The target was a bacterial DUF1636 domain-containing protein.

Target sequence: MYTIGLRYCGGCNPQIDRTRVVKDFREGIAKLETAVDITTDRSRAVDLLLLINGCEHACLEEDYSERDGPIISVEGLMVDRRPVEEDRISETLVEKIVRMISSSAH

Starting binder, a nanobody numbered sequentially along its chain: QVQLQESGGGLVQPGGSLRLSCAASGSIDIIVRKGWYRQTPGNQRELVATIDILGKIKYADSLKGRFTISRENAENTVYLQMNSLKPEDTAIYYCKYRLLLEGRGLVNYWGQGTQVTVSS

A model of the two together, with the target as the first chain:
């Protein structure tokens, strides 16, 4: 089981619809039909932190570091500081996660 | 492009065994999921067994215990060991690979099928 910790930021003017991005992301992960789990429960151990910031200010990045494990960050219309169209954020996340899983499985 | 080649089918008596193999070749990036399906005339393809990128295996409930899926990552190959074969197992067996391909995203590929016939 590969566990993704999902975290939200609510502290800025959003550039994206985070609810829609998360919904589409959950659907994309489900379509993989793999042993991947998504949790918002902060008490659970996770293999990856996914930070959903509504804007480029990315307030969540202040709360987490590489010491917390691998991180993928959405910063408004960016994923890990690379620009992305809003409707392609979710598939970009799914592809990044699959590539991270592939890397660690070796 | 990606090509799948099944082998190992054939005619076998009830109670016998067969081992199917499926090798993937071409521009392989990441294999997300691979496995086996089967089809009889007039019916939809049904799940037999799959293995995902995390090594999680799933079997059709009715086949658990008789069939074993395995893989060899170095050759992009998936296997199906079929034991205690019954006439009801007669079908065309297909391998399926679900890949992540750079520039294309998630893509499904099917093999051309191999016939398994269980008969006296």
């Amino acid at each position: 089981m590969y566990t993704i910790g999902l975290r939200y930021c609510g502290g800025c003017n959003p550039q994206i619809d985070r609810t829609r991005v998360v919904k589409d992301f959950r659907e994309g992960i489900a379509k993989l039909e793999t042993a991947v789990d998504i949790t918002t429960d902060r008490s659970r151990a996770v293999d990856l932190l996914l930070l959903i910031n509504g804007c480029e200010h990315a307030c969540l990045e202040e709360d987490y570091s590489e010491r917390d494990g691998p991180i993928i960050s959405v910063e408004g219309l960016m994923v890990d500081r690379r620009p992305v169209e809003e409707d392609r954020i979710s598939e970009t996340l799914v592809e990044k996660i699959v590539r991270m899983i592939s890397s660690s499985a070796h | 492009q990606v090509q799948l080649q099944e082998s190992g089918g054939g005619l076998v008596q009830p109670g016998g065994s067969l081992r199917l193999s499926c090798a993937a070749s071409g521009s392989i990036d990441i294999i997300v999921r691979k496995g086996w399906y089967r089809q009889t005339p007039g019916n939809q393809r049904e799940l037999v067994a799959t293995i995902d990128i995390l090594g999680k295996i799933k079997y059709a409930d009715s086949l658990k215990g008789r069939f074993t899926i395995s893989r060899e990552n170095a050759e992009n190959t998936v296997y199906l060991q079929m034991n205690s074969l019954k006439p009801e197992d007669t079908a065309i067996y297909y391998c399926k690979y679900r890949l992540l391909l750079e520039g294309r995203g998630l893509v499904n590929y099917w093999g051309q099928g191999t016939q398994v016939t269980v008969s006296s």

All structures and outcomes here were computed, and none was tested at the bench.

The first design combined D29L, I30R and L100A. In the binder's CDR1, Asp29 had formed a salt bridge with target Arg99, and Ile30 had rested on target Val98, Arg99 and Ser102. Leu100 in CDR3 had lain against target Glu95 and Val98. Relative to the running best, still the starting binder, predicted affinity was sharply lowered, and no reliable pose emerged. Losing the bridge, placing a positive charge near target Arg99 and trimming a hydrophobic contact could each have contributed.

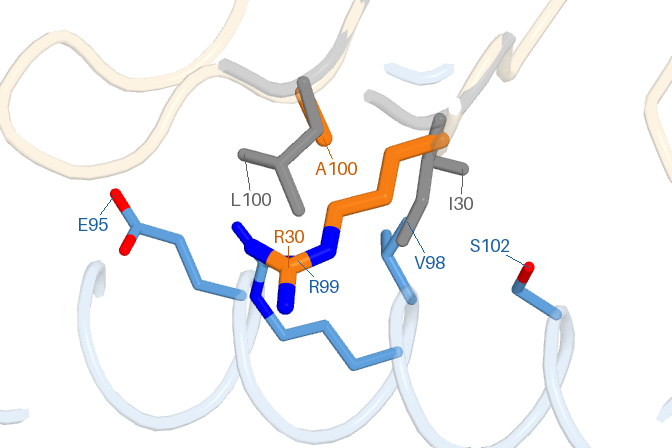
I30R and L100A overlaid on the earlier pose near target Glu95, Val98, Arg99 and Ser102, with old side chains gray, new ones orange and target residues blue. Only one of the repeated predictions is pictured each time, with dashes for its possible hydrogen bonds; a bond that most other predictions lack is treated as absent in the text.

Next came R33Y, L100G and L101F. Binder Arg33 had paired with target Glu33, while binder Leu101, unlike Leu100, had no stable contact. Introducing these replacements greatly lowered predicted affinity. Tyr33 hydrogen-bonded to target Glu33, and Phe101 took over the Glu95 and Val98 surface vacated by Gly100. The neighboring ring was apparently no substitute for leucine, though glycine may also have loosened the loop.

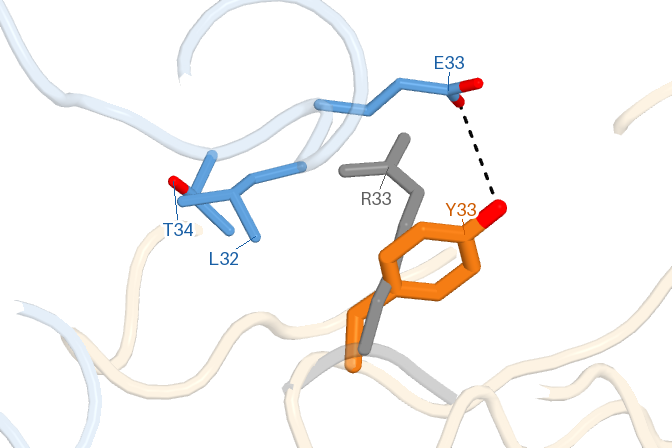
R33Y beside target Leu32, Glu33 and Thr34.

Another design paired L54E with L100V, shortening the CDR3 leucine and changing CDR2's Leu54, which had nestled among target Tyr2, Ala35 and Ile101. With this pair, the modelled hold on the target loosened greatly. The binder found no dependable placement, plausibly because a carboxylate is costly to bury in a largely nonpolar site.

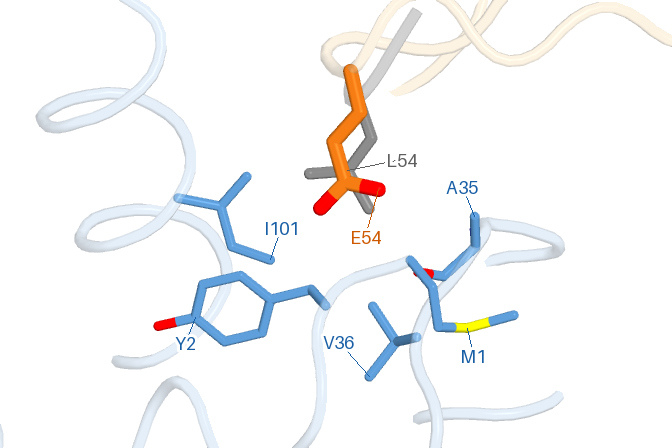
L54E overlaid on the earlier pose near target Tyr2, Ala35 and Ile101.

I30L and L100I exchanged isomers at the two binder positions touching target Val98. In predicted binding, the variant was impaired. Ile100 kept leucine's partners, but Leu30 traded target Ser102 for Glu95, and binder Asp52 and Lys56 lost their contacts with target Ala35. Altered branching may have shifted the binder enough to disturb CDR2.

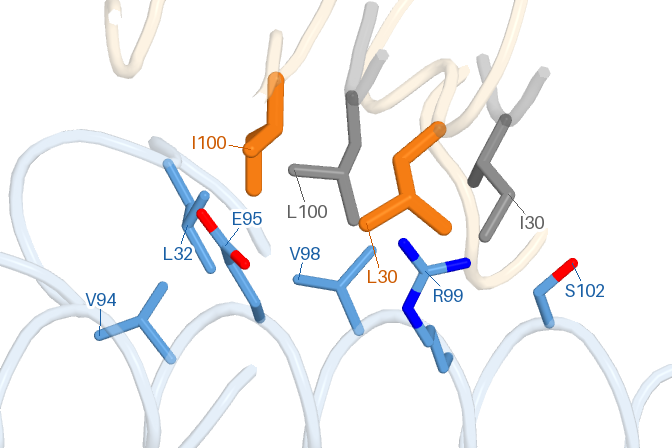
I30L and L100I among target Glu95, Val98, Arg99 and Ser102.

Consider V32A with L106F, at CDR1 and CDR3 positions that had both touched target Leu32. Predicted affinity fell below that of the running best. Ala32 only grazed that leucine, while Phe106 reached both it and target Lys31. Binder Asp52 moved its hydrogen bond from target Ala35 to Thr34, and binder Lys56 left Ala35. The larger ring seemingly did not make up for the thinner packing at position 32.

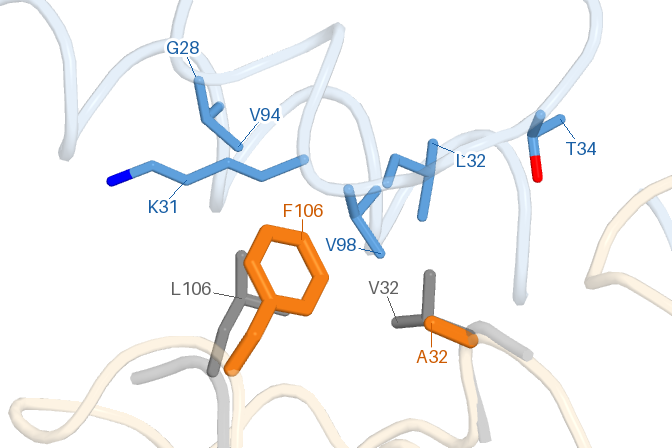
L106F and V32A around target Lys31 and Leu32.

V32A was also tried with L54F, altering the binder's contacts with target Leu32 and with the Tyr2, Ala35 and Ile101 patch. Introducing the pair lowered expected affinity steeply and left the pose uncertain. Because the other Ala32 design had kept a pose, suspicion fell on a ring too bulky for leucine's site, although L54F was not tested alone.

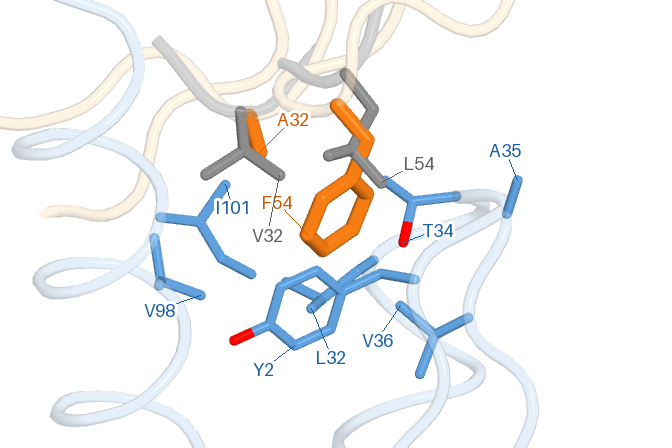
L54F and V32A near target Tyr2, Leu32, Ala35 and Ile101.

L101Y and L106W put aromatics into CDR3, replacing a leucine with no lasting contact and one that had leaned on target Leu32. The predicted hold loosened greatly. Trp106 still met that leucine, Tyr101 brushed target Glu95, and the backbone of binder Gly103 gained a hydrogen bond to Glu95. These contacts did not explain the drop.

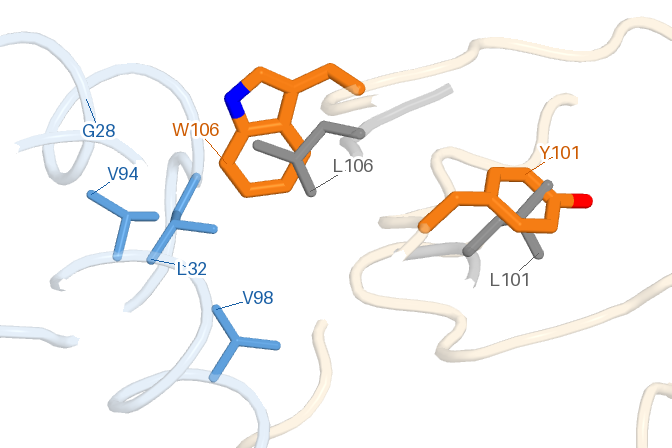
L106W and L101Y near target Leu32, Val94 and Val98.

The next design combined R33T, K34Q and E102D. Binder Arg33 had bridged to target Glu33, Lys34 had no steady partner, and Glu102 had only skimmed target Arg99. Predicted binding was improved, and this became the running best. Thr33 hydrogen-bonded to the backbone of target Leu32, while Gln34 and Asp102 remained peripheral. In this design binder Arg98 supplied a salt bridge to target Glu33, and Leu100 also reached target Arg99. A short polar side chain may have allowed a closer fit, but no replacement was isolated.

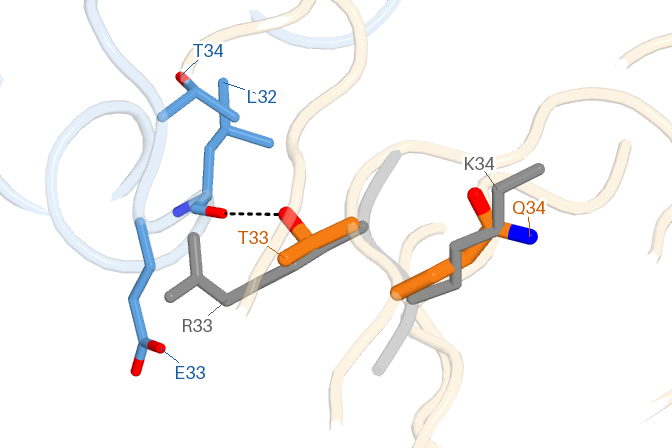
R33T and K34Q beside target Leu32, Glu33 and Thr34.

On that background, T33Y, L54A and L100E changed the threonine bonded to target Leu32 and the leucines against target Ile101 and Val98. Relative to the running best, computed affinity was far lower, with no credible pose. Stripping hydrophobic contact from both sites was a likely cause, along with placing a negative charge near target Glu95.

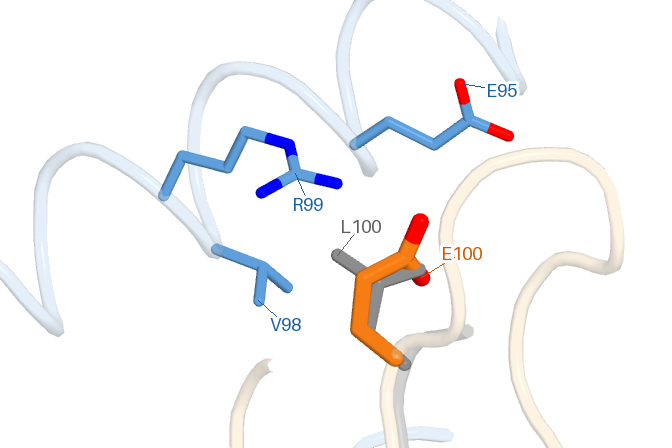
L100E with target Glu95, Val98 and Arg99.

T33S, R98K and L106W changed three binder residues that had touched target Leu32. Arg98, in CDR3, had also bonded to the backbone of target Lys31 and paired with Glu33. Introducing the set lowered predicted affinity. Ser33 had no stable contact and Lys98 scarcely reached Lys31. Trp106 spread across target Leu32, Val94, Glu95 and Val98, while binder Ile30 lost Val98. The large ring may have crowded its neighbors out of place.

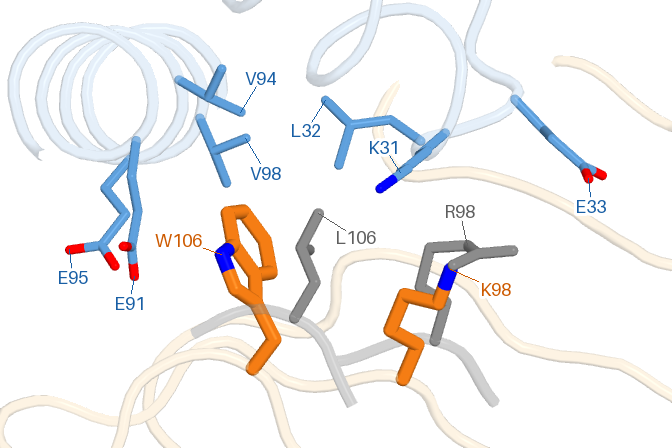
L106W and R98K near target Lys31, Leu32, Val94, Glu95 and Val98.

Another design joined T33S and R98L, at those same contacts with target Lys31 to Glu33, to Q34M at a position without a partner. The modelled hold was essentially unchanged, and the running best stood. Leu98 kept only the packing on target Leu32, and Met34 stayed unengaged. Ser33 and binder Lys96 now engaged target Glu33, through a hydrogen bond and a salt bridge respectively, and binder Leu54 added target Thr34. These gains may have offset the lost arginine bonds.

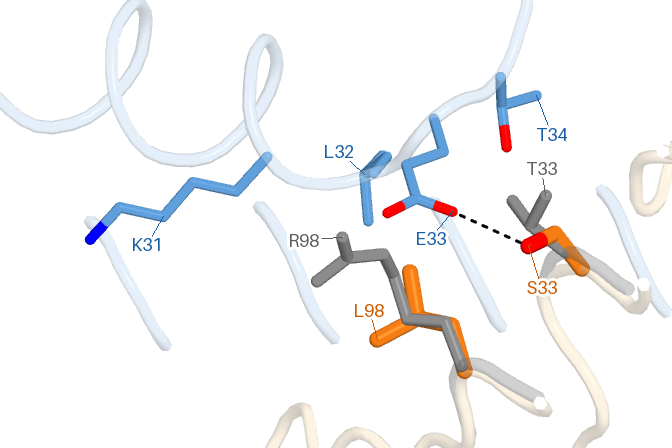
R98L and T33S along target Lys31, Leu32, Glu33 and Thr34.

D52L and R98D replaced that arginine and CDR2's Asp52, which had touched target Thr34 and bonded to the Ala35 backbone. Predicted binding was severely impaired. Leu52 lay against target Glu33 instead, and Asp98 made no lasting contact. Binder Thr33 lost its hydrogen bond, and Leu54 slipped off target Tyr2 and Ala35. Leucine's side chain cannot hydrogen-bond, and Asp98 was probably repelled by target Glu33.

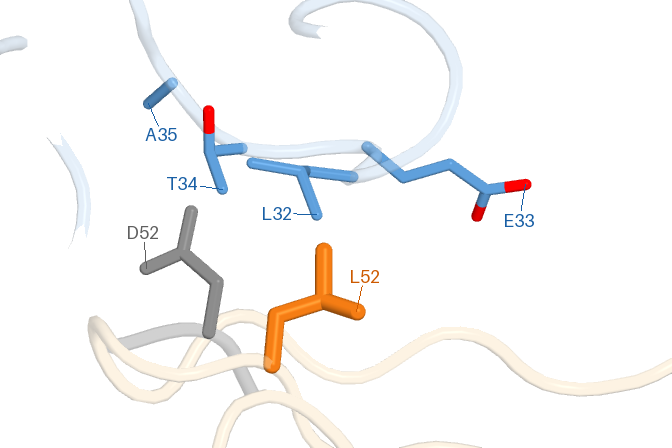
D52L beside target Glu33, Thr34 and Ala35.

Consider D29Y, V32W and D52Q, at binder positions that had met target Arg99, Leu32 and the Thr34 and Ala35 pair, respectively. Expected affinity dropped far below that of the running best. Tyr29 found no partner. Trp32 contacted target Leu32, Thr34, Val98 and Ile101, Gln52 bonded to the backbone of target Glu33 and Ala35, and binder Ile53 and Leu54 reached target Ala105. However, binder Ile30 left target Val98 and Arg99, and Thr33 lost its bond. The tryptophan may have wedged CDR1 away, compounding the loss of the salt bridge.

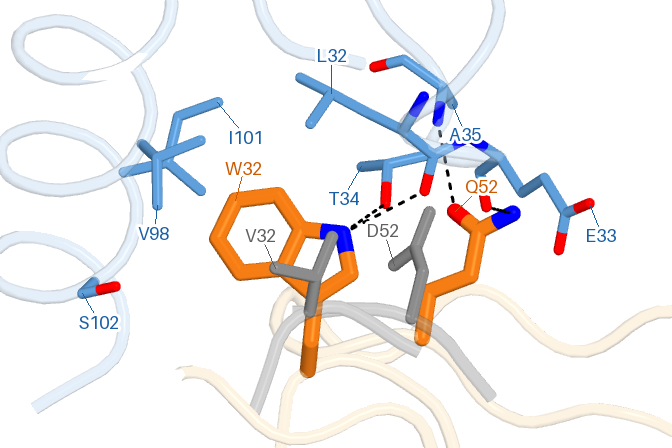
V32W and D52Q among target Leu32, Glu33, Thr34, Ala35, Val98 and Ile101.

K58R and R98K swapped basic residues, at a CDR2 position without a stable contact and at the one spanning target Lys31 to Glu33. Introducing them raised predicted affinity, making this the running best. Arg58 stayed off the target. Lys98 kept the Lys31 backbone bond and Leu32 packing but lacked the Glu33 salt bridge, which thus appeared dispensable. The contacts did not account for the gain, though they suggested that lysine's earlier poor fit had stemmed from its companion replacements.

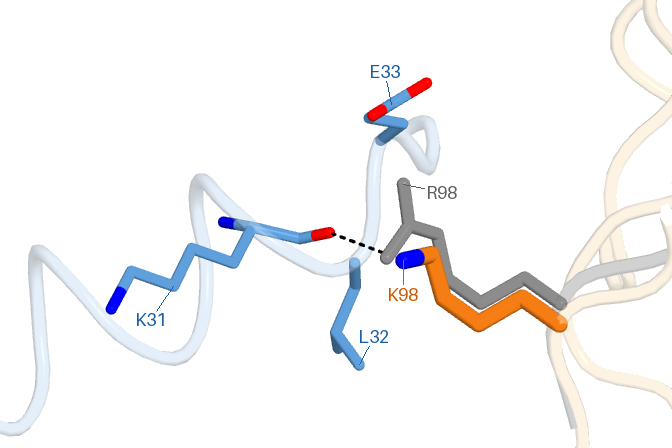
R98K beside target Lys31, Leu32 and Glu33.

From there, I53L, L100D and L106G altered CDR2's Ile53, which had rested on target Ile101 and Ser102, and the CDR3 leucines on target Val98 and Leu32. The predicted hold loosened drastically, and no trustworthy pose remained. Removing both leucines probably mattered more than the isomer swap, though the effects were not separated.

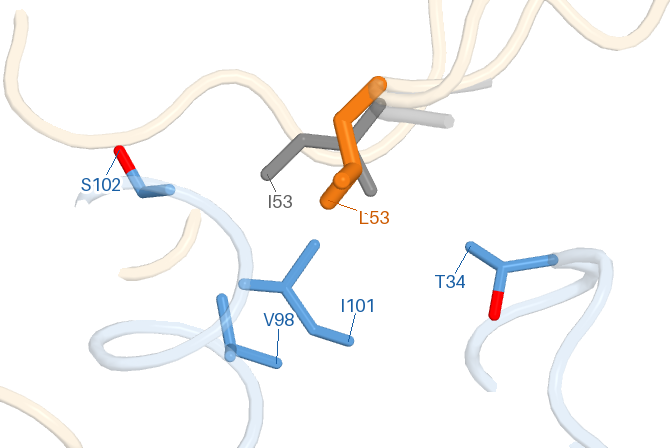
I53L overlaid on the earlier pose near target Val98, Ile101 and Ser102.

K98R, L100E and D102R changed binder residues that had met target Lys31 and Leu32, covered target Glu95, Val98 and Arg99, and grazed Arg99, respectively. In predicted binding, the variant was badly impaired, and it had no reliable placement. Arg98 had been tolerated before, so the likelier causes were Glu100 near target Glu95 and Arg102 near target Arg99, both meetings of like charges.

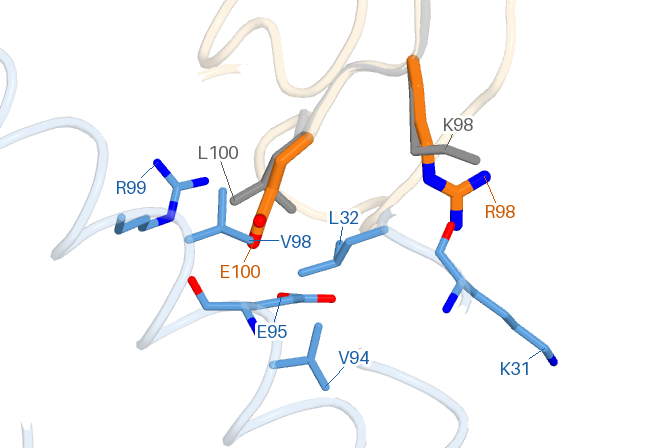
L100E and K98R overlaid on the earlier pose near target Lys31, Leu32, Glu95, Val98 and Arg99.

The best design overall carried R33T, K34Q, K58R, R98K and E102D. It was predicted to bind better than the starting nanobody, with moderate confidence in its interface.

Final sequence: QVQLQESGGGLVQPGGSLRLSCAASGSIDIIVTQGWYRQTPGNQRELVATIDILGKIRYADSLKGRFTISRENAENTVYLQMNSLKPEDTAIYYCKYKLLLDGRGLVNYWGQGTQVTVSS

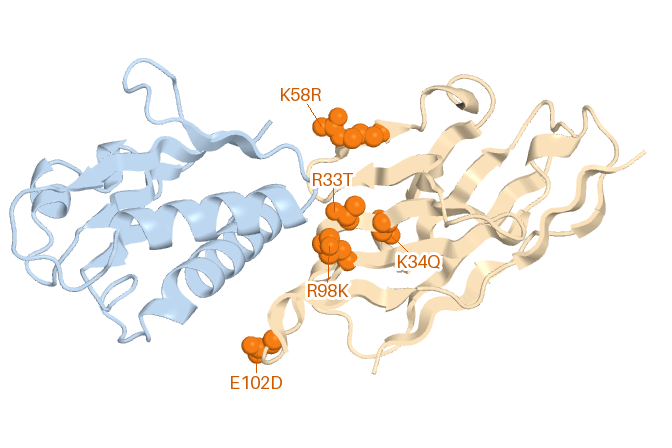
The final complex, with the target pale blue, the binder pale orange and side chains that differ from the start as orange spheres.

The predictions favored medium-sized aliphatic side chains on this target: binder Ile30 and Leu100 over the helix bearing Val98, Ile53 and Leu54 around target Ile101, and Val32 and Leu106 on target Leu32. Every design that replaced one of these fared worse, although always with other changes present. Around that core, they favored binder Asp29 opposite target Arg99, and Asp52, Thr33 and Lys98 bonding to the backbone of target Ala35, Leu32 and Lys31, respectively. A salt bridge to target Glu33 appeared optional. They disfavored acidic residues at binder positions 54, 98 and 100, trimming of the hydrophobic contacts, and aromatics at 32, 33, 54 and 106, even where a ring touched more of the target.